Interviewer: The target is a bacterial TfoX N-terminal domain-containing protein: MKPNLKNKYLEKIQGIVFDARPRLSSSSHQLEFKNCFGAVAGYLDNQIFITCGKFGLALRLPPKSLDKLFEQRGVKTLKYFKNGHIKKEYAVIPKYLLEDKIGFKKLIDKSILFAKK

The starting nanobody is: QVQLVESGGGLVQAGGSLRLACIASGRTSSLESMAWFRQAPGKEREFVAAILFVISRAYYGESVKGRFTISRDNAKNTVYLQMNRLKPEDTAVYFCAAASRATLQIGREEVYDFWGQGTQVTVSS

The predicted pose of the binder on its target:
């Protein structure tokens, strides 16, 4: 059985987080996924660290990680809406970087640490 | 409103097997996970197993890993607990629980909004 929000984004984001960091299921920090303007966001202690929507998958990351990540091909800024502002703390991760399991685990770790601040 | 009904409890000899079922009814479309917890006399309630519906992943408590299997019948809103190689220490009231919030932390009691009445499992030595 699936909830009213049986959308691709919830399935995608939960699968990505589970595969990358299954130990979050036993973390003392509260992990929850909620709808957000047609997207789904992952929260750790009420702080967003990951979001998935029509734009793809984005991570909330500290400035140094963002600067380095934007040097790579296909990494984009996040806008929830075409006329909206750029969300400064986020990067949209292209498919080839999502498929780099070792590299992506390192990125999501930085996102998790950043959310804990 | 969701109602959960457990069945399949009973008396079994050590080394035996037992299969519990939990049938969910009511507003079940909002459910994200279902779980089994157990409570032996004089002990705190203990996580046994859970299944997260969206990604079809199962989680197990350390004391039951390799012996118990949780599964779901999507068509029937039913979750099963197959219990093999039962030990006297498995004697407890087994509770079915269900949650509507989306989380990967499905081994925590506070996640679950709906609870069954429980079914007794007794394992004789």
């Amino acid at each position: 059985m699936k909830p009213n929000l049986k959308n691709k984004y919830l399935e995608k984001i939960q699968g990505i987080v589970f595969d990358a960091r299954p130990r979050l299921s036993s973390s003392s920090h509260q992990l929850e996924f909620k709808n957000c303007f047609g997207a789904v966001a992952g929260y750790l202690d009420n702080q967003i660290f990951i979001t998935c929507g029509k734009f793809g998958l984005a991570l909330r990351l500290p400035p140094k990680s963002l600067d380095k990540l934007f040097e790579q091909r296909g990494v984009k800024t996040l806008k929830y809406f075409k006329n909206g502002h750029i969300k400064k703390e986020y990067a949209v991760i292209p498919k080839y970087l999502l498929e780099d399991k070792i590299g992506f685990k390192k990125l999501i770790d930085k996102s998790i640490l950043f959310a804990k601040k | 409103q969701v109602q959960l009904v457990e069945s399949g409890g009973g008396l079994v000899q050590a080394g035996g097997s037992l299969r519990l079922a939990c049938i969910a009814s009511g507003r079940t479309s909002s459910l994200e996970s279902m779980a089994w917890f157990r409570q032996a006399p004089g002990k705190e309630r203990e996580f046994v197993a859970a299944i997260l519906f969206v990604i079809s992943r199962a989680y197990y408590g350390e004391s039951v890993k390799g012996r118990f299997t949780i599964s779901r019948d999507n068509a029937k809103n039913t979750v099963y607990l197959q219990m093999n190689r039962l030990k006297p220490e498995d004697t407890a009231v087994y509770f079915c629980a269900a949650a509507s919030r989306a989380t990967l932390q499905i081994g925590r009691e506070e996640v679950y909004d709906f609870w069954g009445q429980g079914t007794q499992v007794t394992v004789s030595s």

Designer: Nothing here is measured; all structures and effects on binding are computed predictions.

Interviewer: The first round is V54K in CDR2, numbering sequentially along the chain. Quick sanity check: gain, loss, or wash?

Designer: The starting binder has no reliable placement, so Val54's contacts are unknown. The prediction is a loss. The lysine variant can't be placed either, leaving no structural explanation. The start remains the incumbent, our best design so far.

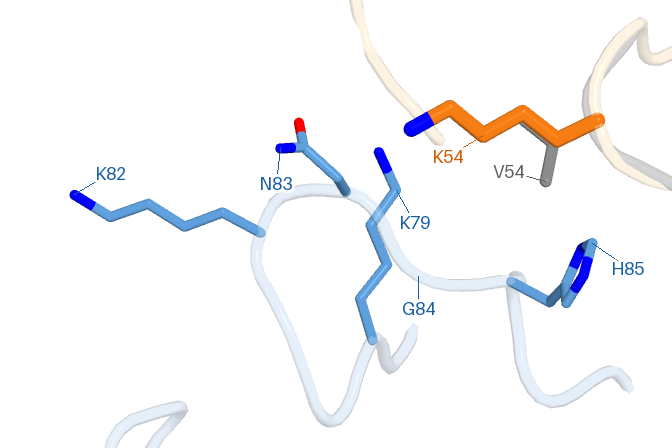
V54K near target Lys79, Lys82 and His85, with the old binder laid onto the new pose (old side chain gray, new orange, target residues blue). Dashes in these pictures mark polar contacts in a single prediction; the text counts only contacts that most of the models share.

Interviewer: I'd welcome your opinion on whether G107A, in CDR3, pushes affinity up or down.

Designer: Gly107's contacts are likewise unknown. Predicted affinity goes up, and the mutation is kept. Ala107 makes no consistent target contact, so the benefit may be indirect, perhaps a stiffer loop.

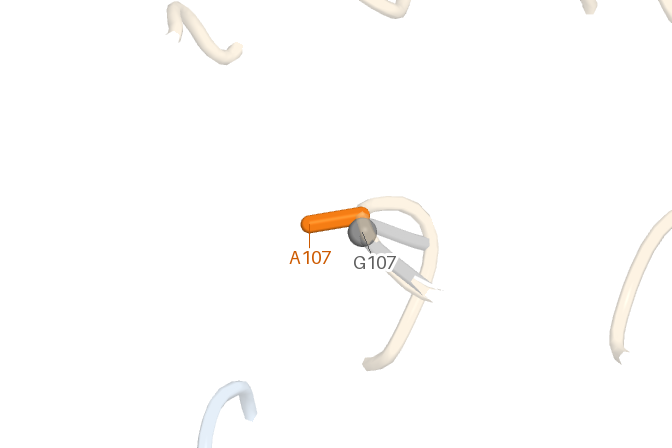
G107A, with no target residue close enough to draw.

Interviewer: If the A102L/T103E variant were made, would it lose grip?

Designer: In CDR3, Ala102 rests against target Leu10 and Phe33 and pairs backbones with Phe33, while Thr103 hydrogen-bonds to target Leu31's backbone. Yes, predicted grip loosens sharply, and no convincing binding mode remains. Bulk or charge may disrupt pairing with that target strand, but neither mutation can be blamed alone.

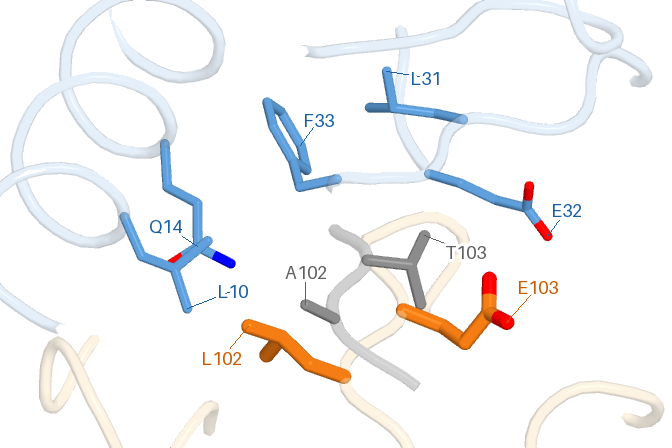
A102L/T103E beside target Leu10, Leu31 and Phe33.

Interviewer: Quick check on Q105Y: gain, loss, or wash?

Designer: Gln105 in CDR3 hydrogen-bonds to the target backbone at Leu24, Ser27, His29 and Leu31, and touches Ser25, Gln30 and Leu31. A large predicted loss. The binder's placement becomes uncertain, probably because a bulky ring cannot reproduce the amide's bonds along this target loop.

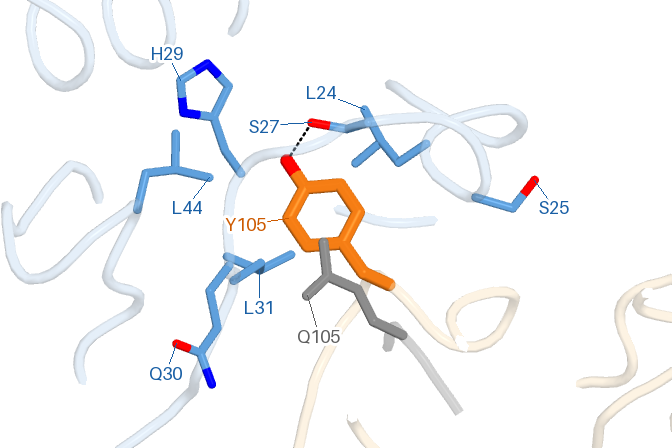
Q105Y beside target Leu24, Ser27, His29 and Leu31.

Interviewer: Does L104K push affinity up or down?

Designer: Leu104 in CDR3 nestles among target Gln14, Val17, Phe18, Leu31 and Phe33, its backbone bonding to Ser25. Far down, by prediction, with no dependable complex. Burying a charge in that mostly hydrophobic pocket is likely costly.

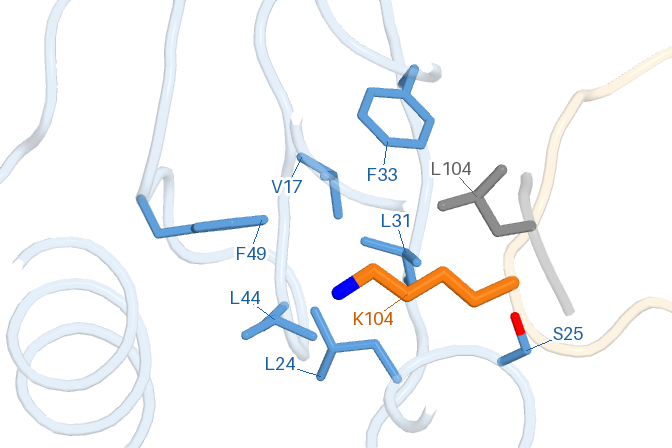
L104K laid onto the earlier design's pose, near target Val17, Leu31 and Phe33.

Interviewer: Would R108T lose grip on the target?

Designer: Arg108 in CDR3 hydrogen-bonds to target Ser27's backbone. Yes, the modelled grip loosens. The variant has no clear placement; threonine may be too short to reach that loop.

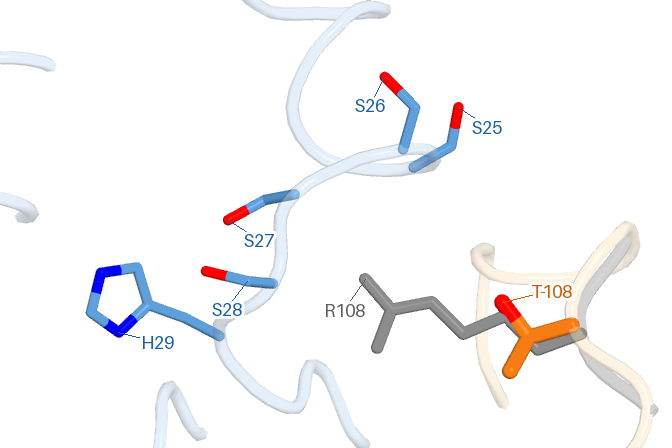
R108T beside target Ser25 through His29.

Interviewer: And A102T/Q105K: gain, loss, or wash?

Designer: Binder Ala102 meets target Leu10 and Phe33, and binder Gln105 bonds to the backbone between target Leu24 and Leu31. A heavy predicted loss, leaving the contacts unresolved. Branched threonine may crowd the strand, and lysine's side chain cannot accept hydrogen bonds as an amide does, but this round doesn't separate them.

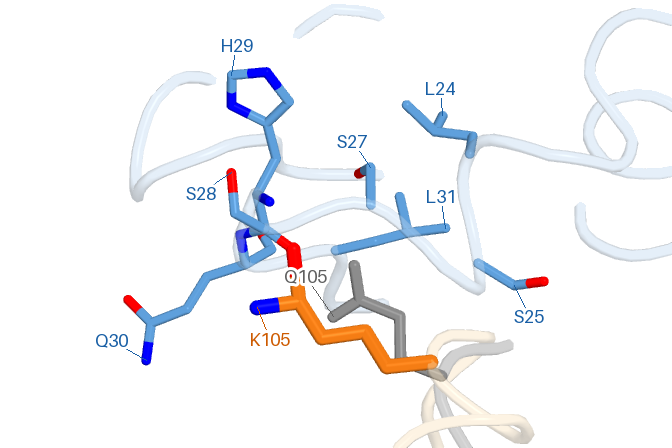
Q105K beside target Leu24, Ser27, His29 and Leu31.

Interviewer: What's your opinion on S56G/I106V: affinity up or down?

Designer: Neither Ser56 in CDR2 nor Ile106 in CDR3 touches the target consistently. Up, in the prediction, so both mutations join G107A in the incumbent. Gly56 and Val106 make no lasting contact either. The contacts don't explain the gain, and either mutation could be responsible.

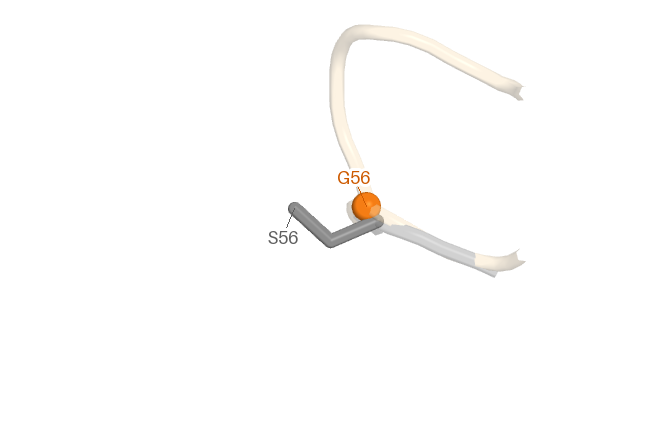
S56G, with no target residue near enough to show.

Interviewer: If R108E were made, would its grip slip?

Designer: Binder Arg108 still bonds to target Ser27's backbone. Yes, it is expected to loosen. Glu108 finds no regular partner. Like threonine, it lacks arginine's long reach as a hydrogen-bond donor, which could explain both results.

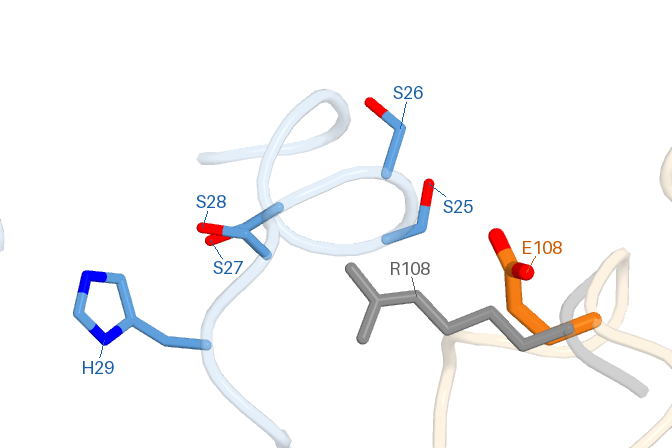
R108E beside target Ser26, Ser27 and Ser28.

Interviewer: Sanity check on R57K/L104I: gain, loss, or wash?

Designer: Arg57 in CDR2 leans on target Phe18, and binder Leu104 fills the pocket lined by target Gln14, Val17, Phe18, Leu31 and Phe33. A computed loss, without a trustworthy placement. Charge and hydrophobicity are preserved, so shape probably matters at one or both positions.

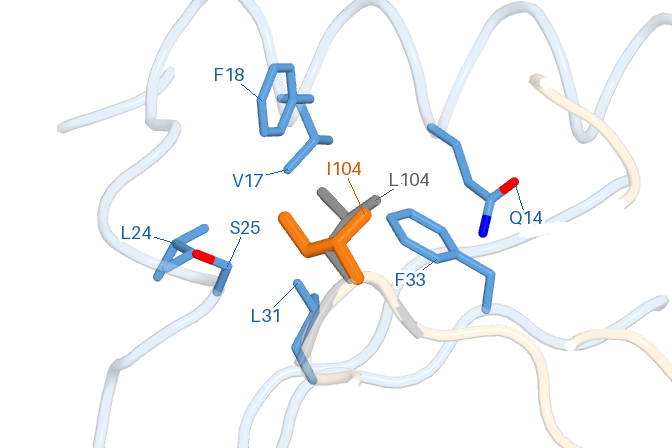
L104I among target Val17, Phe18, Leu31 and Phe33.

Interviewer: Does Q105K by itself move affinity up or down?

Designer: Binder Gln105 still bonds to the backbone of target Leu24, Ser27, His29 and Leu31. Predicted affinity drops steeply, and the binder has no settled position. Lysine alone is enough to do the damage, plausibly because its charged tip cannot replace the amide.

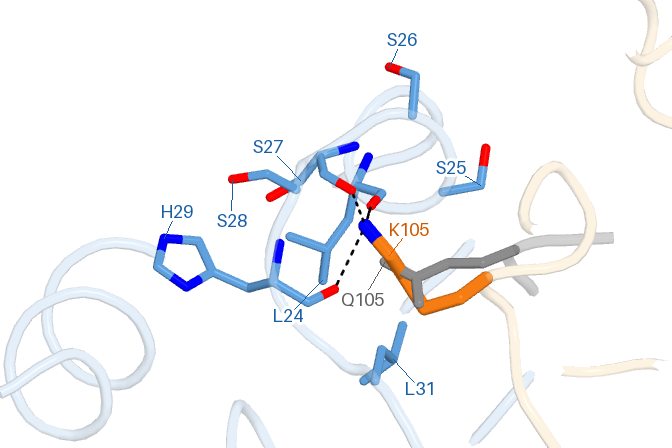
Q105K near target Leu24 through His29 and Leu31.

Interviewer: Would a Q105N variant lose grip?

Designer: It replaces the same glutamine, with those bonds and its contacts to target Ser25, Gln30 and Leu31. No, predicted grip tightens greatly, and this becomes the incumbent. Asn105 bonds to the backbone of target Leu24, His29 and Leu31 and still lies against Leu31, though the Ser27 bond goes. Elsewhere, binder Leu52 now meets target Phe18, binder Ile55 meets Gly15, and binder Tyr59 meets Pro22. My inference is that the shorter amide keeps the chemistry tyrosine and lysine lack while letting CDR2 settle closer.

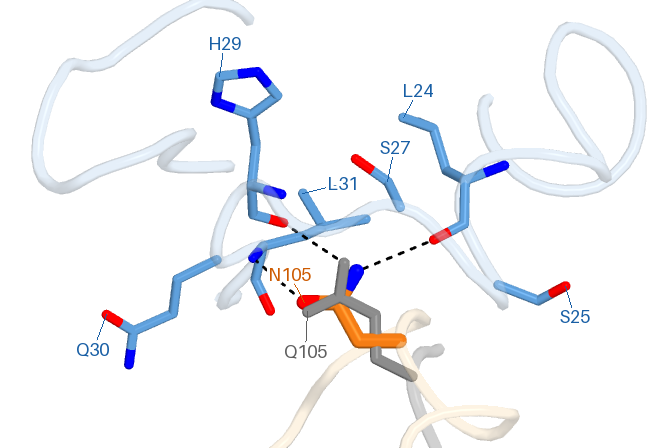
Q105N beside target Leu24, His29 and Leu31.

Interviewer: Quick check on S100T: gain, loss, or wash?

Designer: Ser100 in CDR3 has no persistent target contact. A predicted wash, so the incumbent keeps serine. Thr100 doesn't engage the target either, which probably explains why an extra methyl matters little.

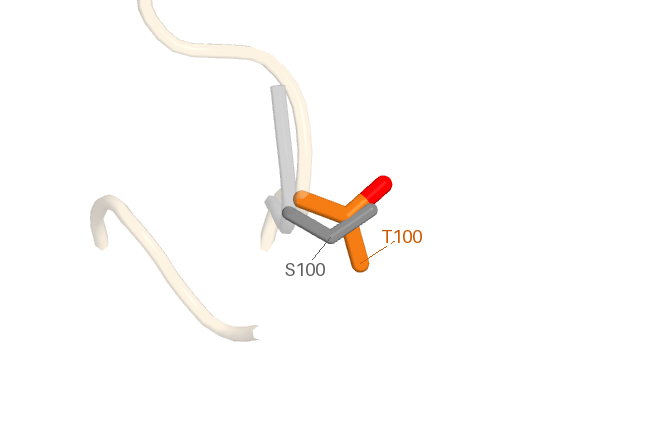
S100T, with no target residue within drawing distance.

Interviewer: I'd welcome your view on T103S/A107T: up or down?

Designer: Binder Thr103 bonds to target Leu31's backbone. Binder Ala107 by now pairs backbones with target Ser25 and sits against Ser25 and Ser26. Computed affinity goes far down. Ser103 keeps its bond, but Thr107 only grazes those serines. Binder Val106 loses its backbone bond to target Ser25, while binder Arg108 and Leu52 leave target Ser26 and Phe18, respectively. A new salt bridge from binder Arg101 to target Glu32 and a contact from binder Asn105 to target Gln30 don't compensate. I suspect threonine pries the loop away, though neither mutation is isolated.

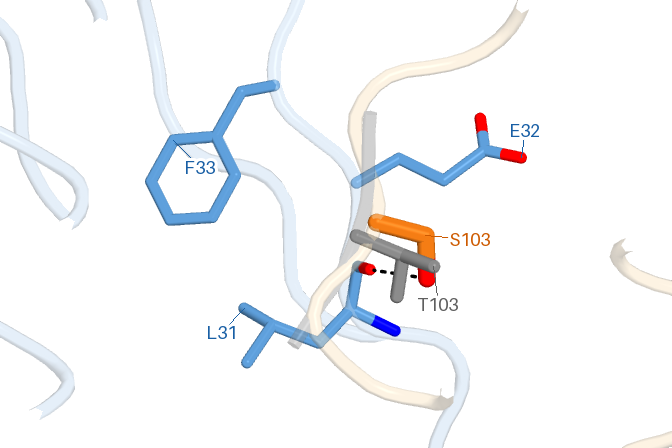
T103S beside target Leu31, Glu32 and Phe33.

Interviewer: If L104F were made, would it lose grip?

Designer: Binder Leu104 contacts target Gln14, Val17, Leu31 and Phe33. Yes, modelled grip weakens greatly, and no credible complex emerges. Phenylalanine is hydrophobic too, so the ring is probably the wrong size or shape for the pocket.

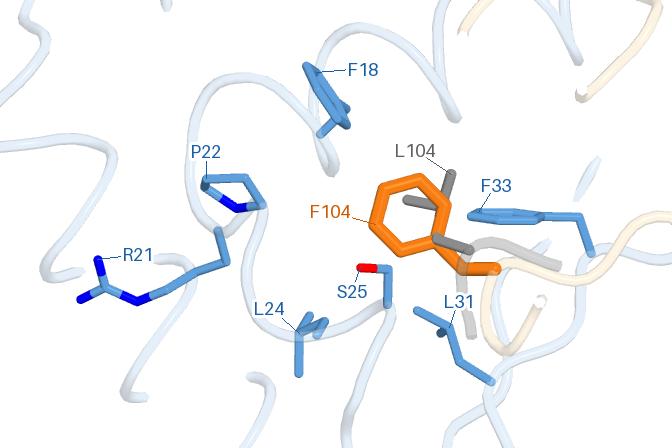
L104F near target Phe18, Leu24, Leu31 and Phe33.

Interviewer: And A107Y: gain, loss, or wash?

Designer: Binder Ala107 lies against target Ser25 and Ser26, sharing a backbone bond with Ser25. A large predicted loss, with the placement uncertain. Such a close backbone approach likely leaves little room beyond a methyl, consistent with the threonine-containing variant.

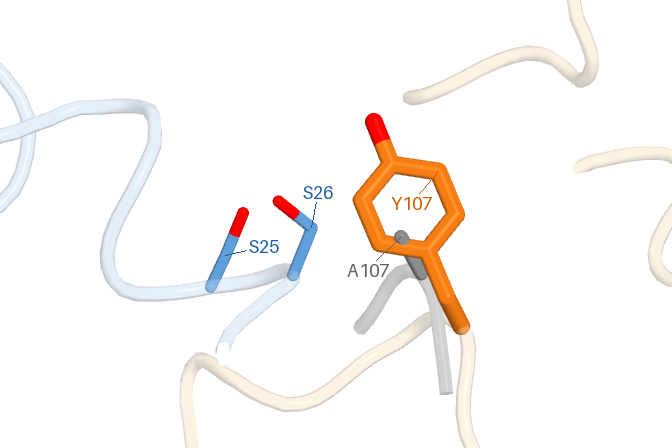
A107Y beside target Ser25 and Ser26.

Interviewer: Which design comes out best overall?

Designer: The one carrying S56G/Q105N/I106V/G107A. It is predicted to bind far better than the start, with moderate confidence in its interface. Its sequence is: QVQLVESGGGLVQAGGSLRLACIASGRTSSLESMAWFRQAPGKEREFVAAILFVIGRAYYGESVKGRFTISRDNAKNTVYLQMNRLKPEDTAVYFCAAASRATLNVAREEVYDFWGQGTQVTVSS

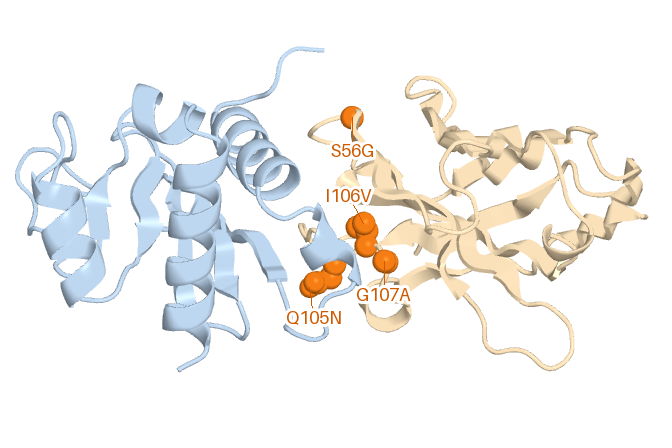
The final complex, target pale blue and binder pale orange, with side chains that differ from the start as orange spheres.

Interviewer: What does this target want from a binder?

Designer: The predictions favor a CDR3 that fits closely along the target's backbone. Binder Ala102 and Thr103 bond to the target strand at Phe33 and Leu31, and binder Leu104 fills the hydrophobic pocket between helix and strand. Position 105 favors an amide, especially the shorter asparagine. The backbones of binder Val106 and a small Ala107 hold target Ser25, while arginine at 108, finally resting on target Ser26, is preferred to threonine or glutamate.

CDR2 covers the helical face: binder Leu52, Ile55, Arg57 and Tyr59 surround target Phe18, and binder Val54 touches target Leu10 and Glu11. Arg57 also forms a salt bridge with target Asp19, though the individual value of these contacts is less established.

The predictions disfavor lysine or the aromatic rings tried at 104 and 105, and bulk at 107. Larger residues at 102 also look risky, although they appear only in paired mutations. Throughout this stretch, the computed preference is for a snug fit that preserves hydrogen bonds to the target's backbone.